The target is the DUF6894 domain-containing protein from *Sphingomonas*, whose sequence (possibly one domain of the whole) is: MPRFYLHVFNDASVLDTEGSELPDLEAAARDAVQGIRELIAEEVVAGRPISRQHRIEIQDEDGAHLRTVFFGDVLRLRD

The binder is a nanobody, numbered sequentially from its first residue, and its starting sequence is: QVQLQESGGGLVQPGGSLRLSCAASGTDSDLNYSGWYRQAPGKERELVASIGSFDYTEYAESVEGRFTISRDNVKNTLYLQMNSLKPEDTAMYYCRDEIDDSWGQGTQVTVSS

Backbone model:
Amino acid sequence: MPRFYLHVFNDASVLDTEGSELPDLEAAARDAVQGIRELIAEEVVAGRPISRQHRIEIQDEDGAHLRTVFFGDVLRLRD
Amino acid sequence: QVQLQESGGGLVQPGGSLRLSCAASGTDSDLNYSGWYRQAPGKERELVASIGSFDYTEYAESVEGRFTISRDNVKNTLYLQMNSLKPEDTAMYYCRDEIDDSWGQGTQVTVSS
Repeated sequence: MPRFYLHVFNDASVLDTEGSELPDLEAAARDAVQGIRELIAEEVVAGRPISRQHRIEIQDEDGAHLRTVFFGDVLRLRD
Repeated sequence: QVQLQESGGGLVQPGGSLRLSCAASGTDSDLNYSGWYRQAPGKERELVASIGSFDYTEYAESVEGRFTISRDNVKNTLYLQMNSLKPEDTAMYYCRDEIDDSWGQGTQVTVSS
């Protein structure tokens, strides 16, 4: 299975040095969405603000950029 | 449940243009992070274009400069403007809600002289 690297760019910027073996990019994107959900929940519990511009960037083994998923993509708010 | 319906496909000559539409319905659909995919016979399905927050767009290298993704949040509709079409663009085109992992049934685009 290919290996994908899901780097978190928030205030601290956390690089994924181990990566994950996943069947395809779409599986990696789903993991990115779920990871963002968990990070947002942590910030809400802590009473900290959410930045829509924080993101996960997905790269392959060669460091090529494959996908960007913003926190703002995942966050859902209704009036 | 998100329901997605593509339209606008057809037969076109090389160099021609088509505009695909994807109407989203259902209680949870907002097309905030969505995209167009295509699958040619015998090939794997591939991302063509995506649009997300801040109108951030990403395109497959093979279509960049020729295709434009956009959306209309009032109509809850995703669009793909396809210009300078080539025979290699022939495929079934699908829209996808990336957050809900929902797919439409597809619309056929055929580029042939």

The structures and outcomes described here are all computed, not measured, so the binding effects are model predictions and experiments might show something different.

In simulations of the complex with the target, the E58→D/E98→M variant is predicted to bind more favorably than the parent sequence. Residue 58 lies in CDR2 and residue 98 in CDR3. The model does not place the parent sequence reliably on the target, so there are no earlier contacts to compare. In the variant, D58 makes slight contact with the target's L66, and M98 does the same with the target's V33 and R67. One possible reason is that losing the acidic E98 lets a nonpolar side chain rest near V33, but the two changes were made together and neither can be credited alone. Both are carried forward, and this variant becomes the parent sequence.

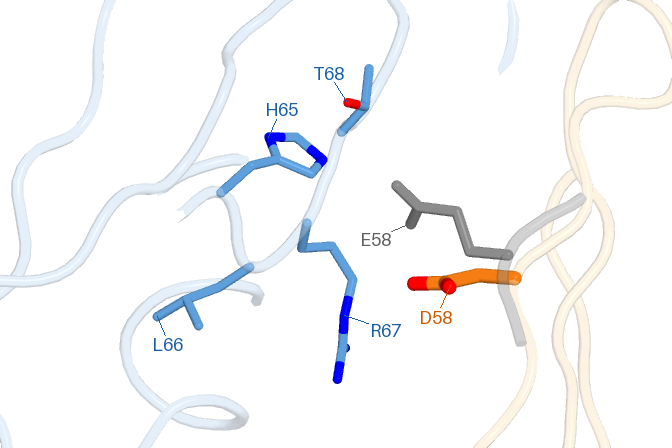
Close-up of E58→D, with the old side chain in gray, the new one in orange and the target's H65, L66, R67 and T68 in blue. Here and below, any dashes link polar atoms that lie close in one sampled model; only those that persist from model to model count as bonds in the text.

Against the parent sequence, Y33→V/F54→T is predicted to leave a much poorer binder. Y33, in CDR1, rests against the target's V69 and D73, while F54, in CDR2, lies against the target's R52, Q53 and F70. With valine and threonine in their places, the model no longer settles on a reliable arrangement, so the new side chains have no contacts to report. A likely reason is the loss of two aromatic rings, since both replacements are much smaller and cover less of the target's surface. The changes are dropped and the parent sequence stays as it was.

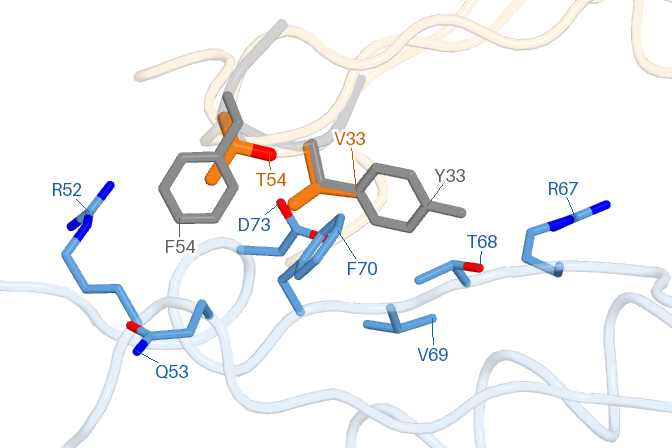
Close-up of F54→T and Y33→V, with the variant superimposed on the earlier design's pose and the target's R52, Q53, R67, T68, V69, F70 and D73 drawn.

The pair D58→E/M98→I in the binder is predicted to strengthen binding to the target. The first change restores the glutamate of the starting sequence. Where D58 only grazed the target's L66, E58 hydrogen-bonds to the target's H65 and to the backbone of T68, and lies against R67. I98 has no lasting contact, whereas M98 had touched V33 and R67 lightly. Elsewhere, the binder's Y56 gains a hydrogen bond to T68, while backbone hydrogen bonds from T27 to R78 and from I99 to R37 disappear. The longer acidic side chain probably helps by reaching polar and positively charged neighbors, although the change at 98 came with it. Both changes are carried forward.

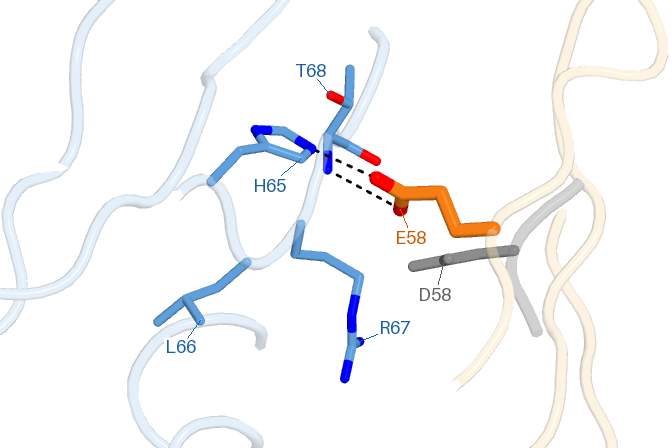
Close-up of D58→E, with the target's H65, L66, R67 and T68 drawn.

In simulations of the complex, the D30→W/F54→L/D100→W variant is predicted to bind less favorably than the parent sequence. D30 in CDR1 and D100 in CDR3 each form a salt bridge with the target's R76, and the tryptophans that replace them only lie against that arginine. L54 keeps the neighbors F54 had, namely the target's R52, Q53 and F70. The binder's S53 loses its contact with F70, and Y56 loses its hydrogen bond to T68. The weaker result may reflect the removal of two negative charges beside a positive one, but the leucine cannot be cleared of a part in it. None of the three changes is kept.

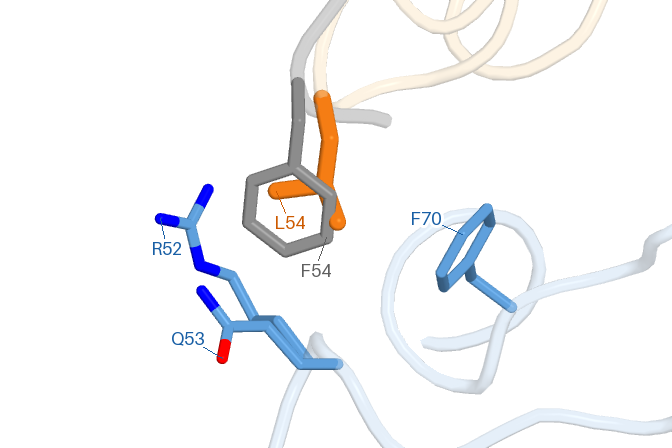
Close-up of F54→L, with the target's R52, Q53 and F70 drawn.

Against the parent sequence, N32→H/Y33→W/F54→W is predicted to leave a much poorer binder. In the parent sequence the side chain of N32, in CDR1, hydrogen-bonds to the backbone of the target's G72. Its neighbor Y33 lies against V69 and D73, and F54 covers R52, Q53 and F70. The model finds no dependable placement for the variant, so the fate of these contacts is unknown. All three replacements are larger than the residues they displace, and crowding is a plausible reason, though not one the contacts can confirm. The parent sequence is unchanged.

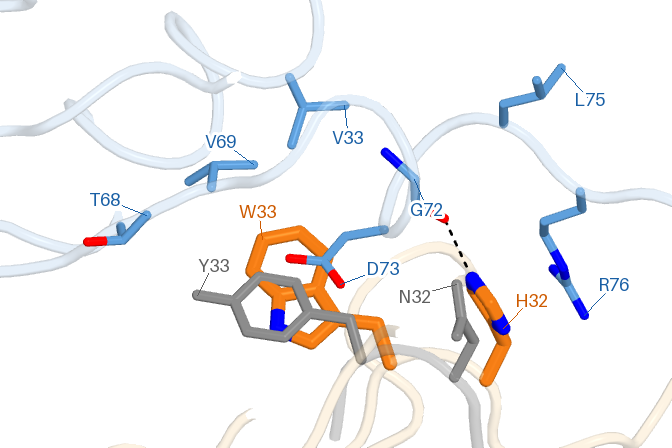
Close-up of Y33→W and N32→H, with the target's V33, T68, V69, G72, D73, L75 and R76 drawn.

The triple change D28→F/Y56→F/D97→Q in the binder is predicted to strengthen binding to the target. In CDR1, D28 forms a salt bridge with the target's R78 and a backbone hydrogen bond to R76, whereas F28 lies against both arginines. In CDR2, F56 keeps the contacts of Y56 with T68 and F70 but gives up the hydrogen bond to T68. In CDR3, Q97 touches R76 lightly where D97 had a salt bridge. The binder's Y33 also loses V69, and its R96 no longer sits close to the like-charged R30 of the target. On balance the contacts do not explain the gain, since more polar interactions are lost than made. All three changes are carried forward.

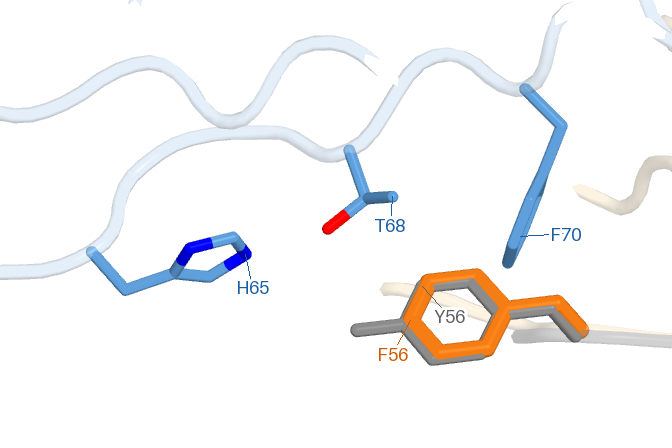
Close-up of Y56→F, with the target's H65, T68 and F70 drawn.

In simulations of the complex, the S29→A/S34→V/I98→M variant is predicted to bind more favorably than the parent sequence. Residues 29 and 34 are both in CDR1, and neither has a lasting contact with the target before or after the change. M98, in CDR3, makes light contact with the target's R67, where I98 had none. The binder's N32, itself unchanged, gains a hydrogen bond to the backbone of D73 alongside the one it has to the backbone of G72. These are small differences, and they account for the improvement only in part. The three changes are carried forward together.

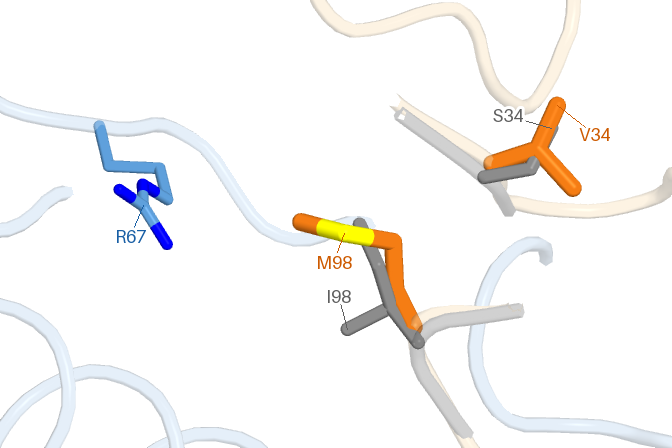
Close-up of I98→M and S34→V, with the target's R67 drawn.

Against the parent sequence, S53→M/D100→Q is predicted to leave a much poorer binder. S53, in CDR2, is richly connected. Its side chain hydrogen-bonds to D73 and to the backbone of G72 and D73, its own backbone hydrogen-bonds to D73, and it lies against F70 and G72. M53 keeps only the backbone hydrogen bond and the contact with G72. In CDR3, Q100 lies against the target's R76, which D100 touched only lightly. The binder's N32 loses its hydrogen bonds to the backbone of G72 and D73, while Y33 gains V69. The likeliest reason is that methionine has no hydroxyl group to replace that of serine, though D100→Q may contribute. Neither change is kept.

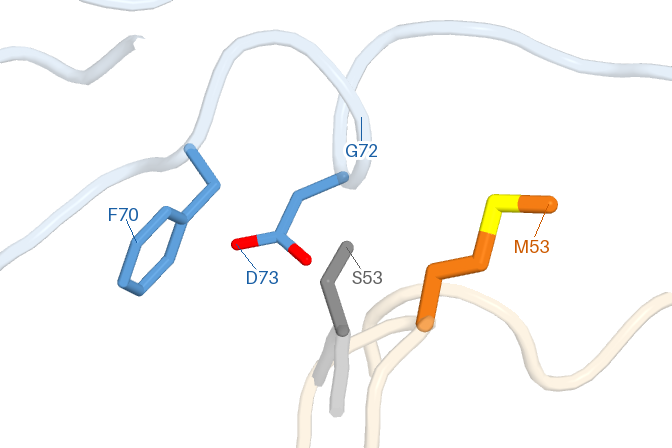
Close-up of S53→M, with the target's F70, G72 and D73 drawn.

The combination F28→P/S53→R/F54→M in the binder is predicted to weaken binding to the target greatly. F28 rests against the target's R78, S53 holds its network around F70, G72 and D73, and F54 covers R52, Q53 and F70. In the variant the whole binder moves to a different arrangement, and none of the three new residues has a lasting contact. The hydrogen bonds from N32 to the backbone of G72 and D73 go too. Arginine is far bulkier than serine and carries a charge, which may be enough to disturb so close a fit, but the three changes cannot be separated. The parent sequence stays in place.

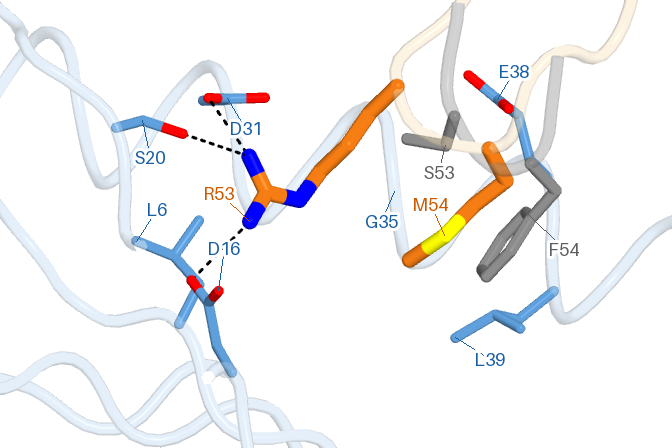
Close-up of S53→R and F54→M, with the old binder superimposed on the new pose and the target's L6, D16, S20, D31, G35, E38 and L39 drawn.

In simulations of the complex, the F28→D/D30→S/M98→F variant is predicted to bind far less favorably than the parent sequence. D28 has only slight contact with the target's R78, which F28 had lain against. S30 makes no lasting contact, so the salt bridge between D30 and R76 is gone. F98 touches R67 as lightly as M98 did. The binder's N32 loses its hydrogen bond to the backbone of G72, S53 loses its contact with G72, and R96 comes close to the like-charged R30, while Y33 gains V69. Losing the charge pair at R76 is a reasonable part of the explanation, with the change at 28 a second candidate. The changes are dropped.

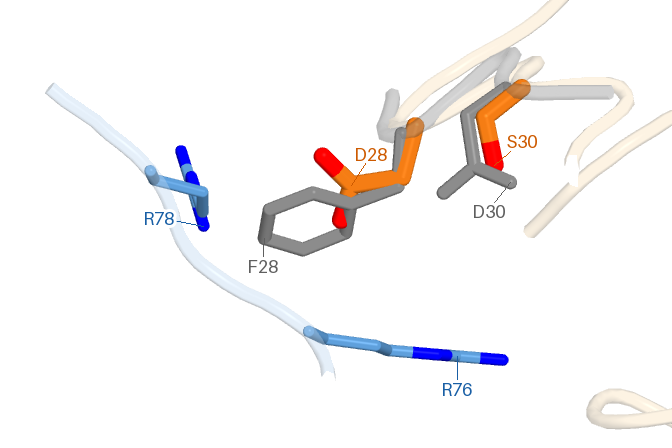
Close-up of F28→D and D30→S, with the target's R76 and R78 drawn.

Against the parent sequence, E58→H/D100→W is predicted to leave a much poorer binder. E58 hydrogen-bonds to the target's H65 and to the backbone of T68, and lies against R67. D100 has a light contact with R76. The variant cannot be placed with any confidence, so nothing can be said of what H58 or W100 touches. Both changes remove a negative charge from the neighborhood of a target arginine, which probably counts against them. The parent sequence is retained.

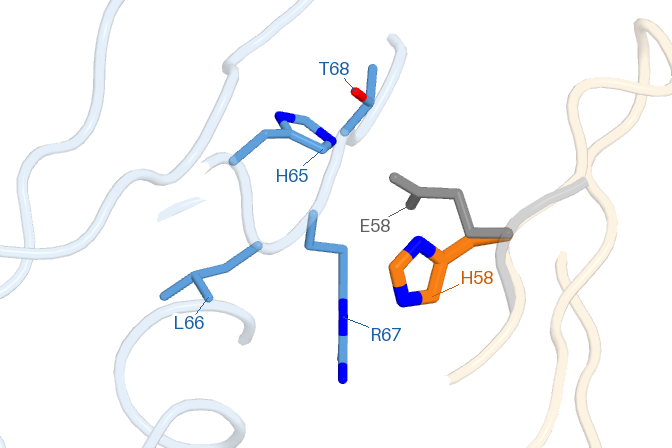
Close-up of E58→H, with the variant superimposed on the earlier design's pose and the target's H65, L66, R67 and T68 drawn.

The double change S53→G/F54→P in the binder is predicted to weaken binding to the target. G53 keeps the backbone hydrogen bond to D73, but the side-chain hydrogen bonds of S53 and its contacts with F70 and G72 are lost. P54 lies against F70 and G72, and no longer reaches R52 and Q53 as F54 did. The binder's F56 loses T68, and I99 loses D73. Glycine has no side chain with which to make the serine's hydrogen bonds, and that probably matters here, alongside the loss of the aromatic ring at 54. Neither change is carried forward.

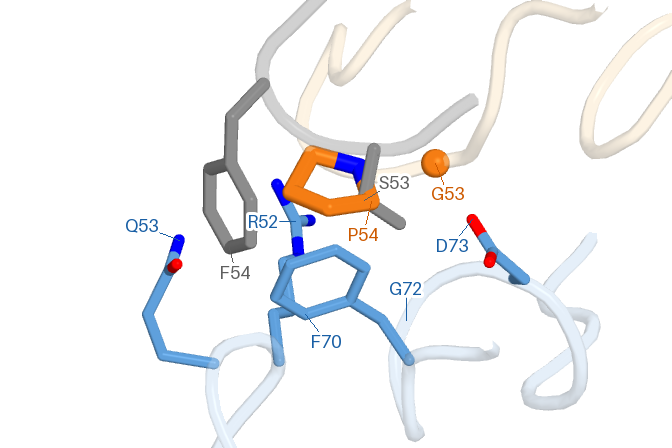
Close-up of F54→P and S53→G, with the target's R52, Q53, F70, G72 and D73 drawn.

In simulations of the complex, the F28→S/Y33→H/S53→L variant is predicted to bind far less favorably than the parent sequence. F28 lies against the target's R78, Y33 against D73, and S53 holds its hydrogen bonds to D73 and to the backbone of G72 and D73. The variant has no trustworthy arrangement on the target, so its contacts cannot be compared. Leucine cannot form hydrogen bonds through its side chain, which offers one likely reason, but all three positions touch the target and any of them may share in the loss. The parent sequence stands.

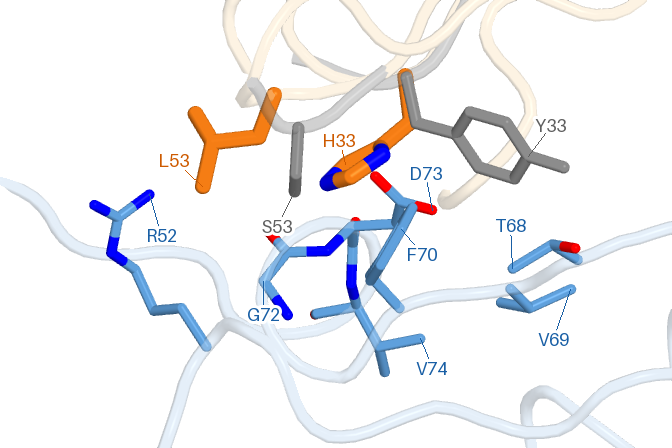
Close-up of S53→L and Y33→H, with the variant superimposed on the earlier design's pose and the target's R52, T68, V69, F70, G72, D73 and V74 drawn.

Against the parent sequence, N32→G/F54→Y is predicted to leave a poorer binder. G32 makes only slight contact with D73 and R76, in place of the hydrogen bonds from N32 to the backbone of G72 and D73. Y54 stays against Q53 and F70 and gains a hydrogen bond to the backbone of Q53, but loses R52. The binder's S53 gives up its hydrogen bonds to the backbone of G72 and D73, and F28 picks up contacts with R76 and L77. The missing amide side chain at 32 is the likelier cause, since Y54 keeps most of what F54 had. Neither change is kept.

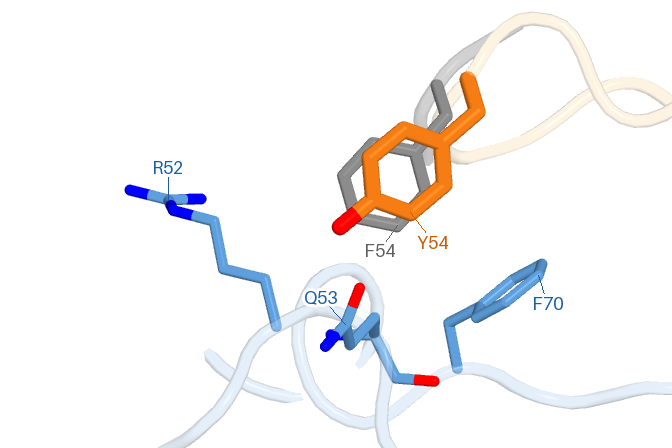
Close-up of F54→Y, with the target's R52, Q53 and F70 drawn.

The set E58→H/M98→D/D100→Y in the binder is predicted to weaken binding to the target greatly. In the parent sequence E58 hydrogen-bonds to H65 and to the backbone of T68 and lies against R67, which M98 also touches lightly, while D100 grazes R76. Once again the model offers no dependable placement, and the new contacts are unknown. The loss of the negative charge at 58 is a plausible reason, as it was when histidine was paired with W100, yet in both variants position 100 changed as well. The parent sequence is unchanged.

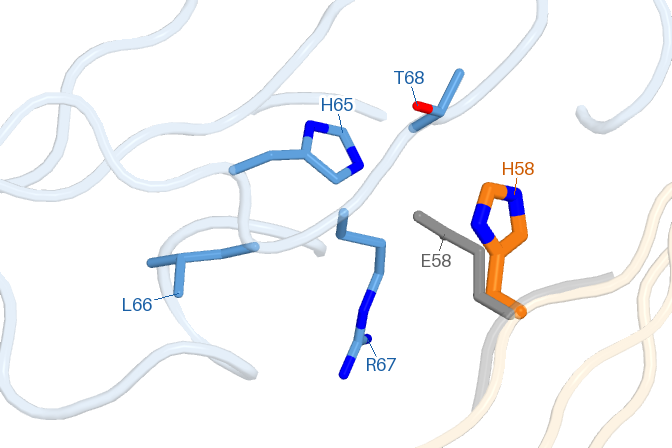
Close-up of E58→H, with the variant superimposed on the earlier design's pose and the target's H65, L66, R67 and T68 drawn.

In simulations of the complex, the D30→S/F56→Y/Q97→D variant is predicted to bind less favorably than the parent sequence. Y56 keeps the contacts of F56 with T68 and F70 and adds a hydrogen bond to T68, and D97 forms a salt bridge with R76. S30, however, touches R76 only lightly, where D30 had a salt bridge. The binder's N32 loses its hydrogen bonds to the backbone of G72 and D73, S53 loses its contact with G72, and R96 again sits close to the like-charged R30. The charge pair at R76 has in effect moved from one loop to another, and the losses around G72 and D73 may explain why this does not pay. The changes are dropped.

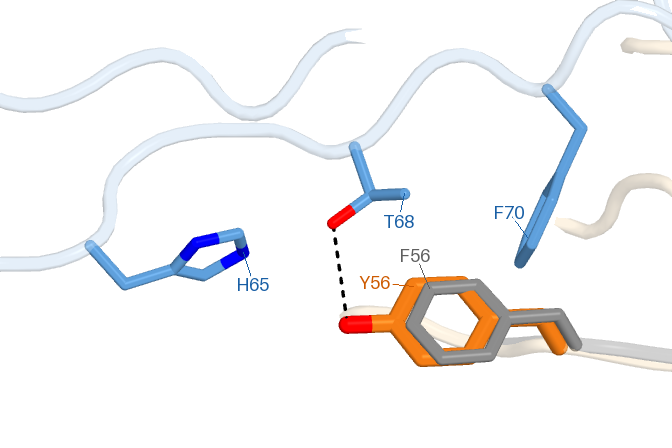
Close-up of F56→Y, with the target's H65, T68 and F70 drawn.

The best design overall is therefore the parent sequence established by S29→A/S34→V/I98→M. It is predicted to bind far better than the starting sequence, from which it differs by D28→F, S29→A, S34→V, Y56→F, D97→Q and E98→M: QVQLQESGGGLVQPGGSLRLSCAASGTFADLNYVGWYRQAPGKERELVASIGSFDFTEYAESVEGRFTISRDNVKNTLYLQMNSLKPEDTAMYYCRQMIDDSWGQGTQVTVSS

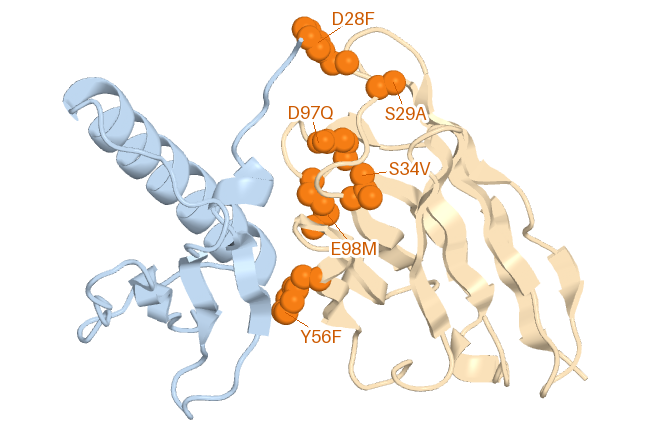
The whole final complex, with the target in pale blue, the binder in pale orange and the side chains that differ from the start as orange spheres.

What the predictions favor is a binder that meets the target's stretch from F70 to D73 with small polar groups and aromatic rings, and its arginines with acidic ones. Position 53 seems to want serine: methionine, arginine, glycine and leucine all appear in variants predicted to be poorer, and bulk or the loss of the hydroxyl group is best avoided there. Asparagine at 32 supports the same stretch, and neither histidine nor glycine replaces it successfully. Phenylalanine at 54 is favored over the six alternatives tried, and tyrosine at 33 over three. Every one of these changes was made in company, however, so the weight of each position remains an inference.

Among the charged positions, 58 favors an acidic residue, and histidine there should be avoided. Glutamate makes more contacts than aspartate, but the ranking of the two is blurred by simultaneous changes at 98. Aspartate at 30 pairs with the target's R76, and both tryptophan and serine accompany losses. Aspartate at 100 is likewise never replaced with profit, although its contact in the best design is slight. More negative charge is not always better: phenylalanine at 28 and glutamine at 97 arrived together in an improved design, and variants returning either position to aspartate do worse, again alongside other changes. Phenylalanine at 56 follows the same pattern against tyrosine, despite the lost hydrogen bond. Position 98 remains unsettled, since both methionine and isoleucine occur in improved designs. The binder's R96, which forms a salt bridge with the target's E26, and I99, which lies against V33, D73 and V74, were never varied, so their contacts argue for keeping them but no variant tests it.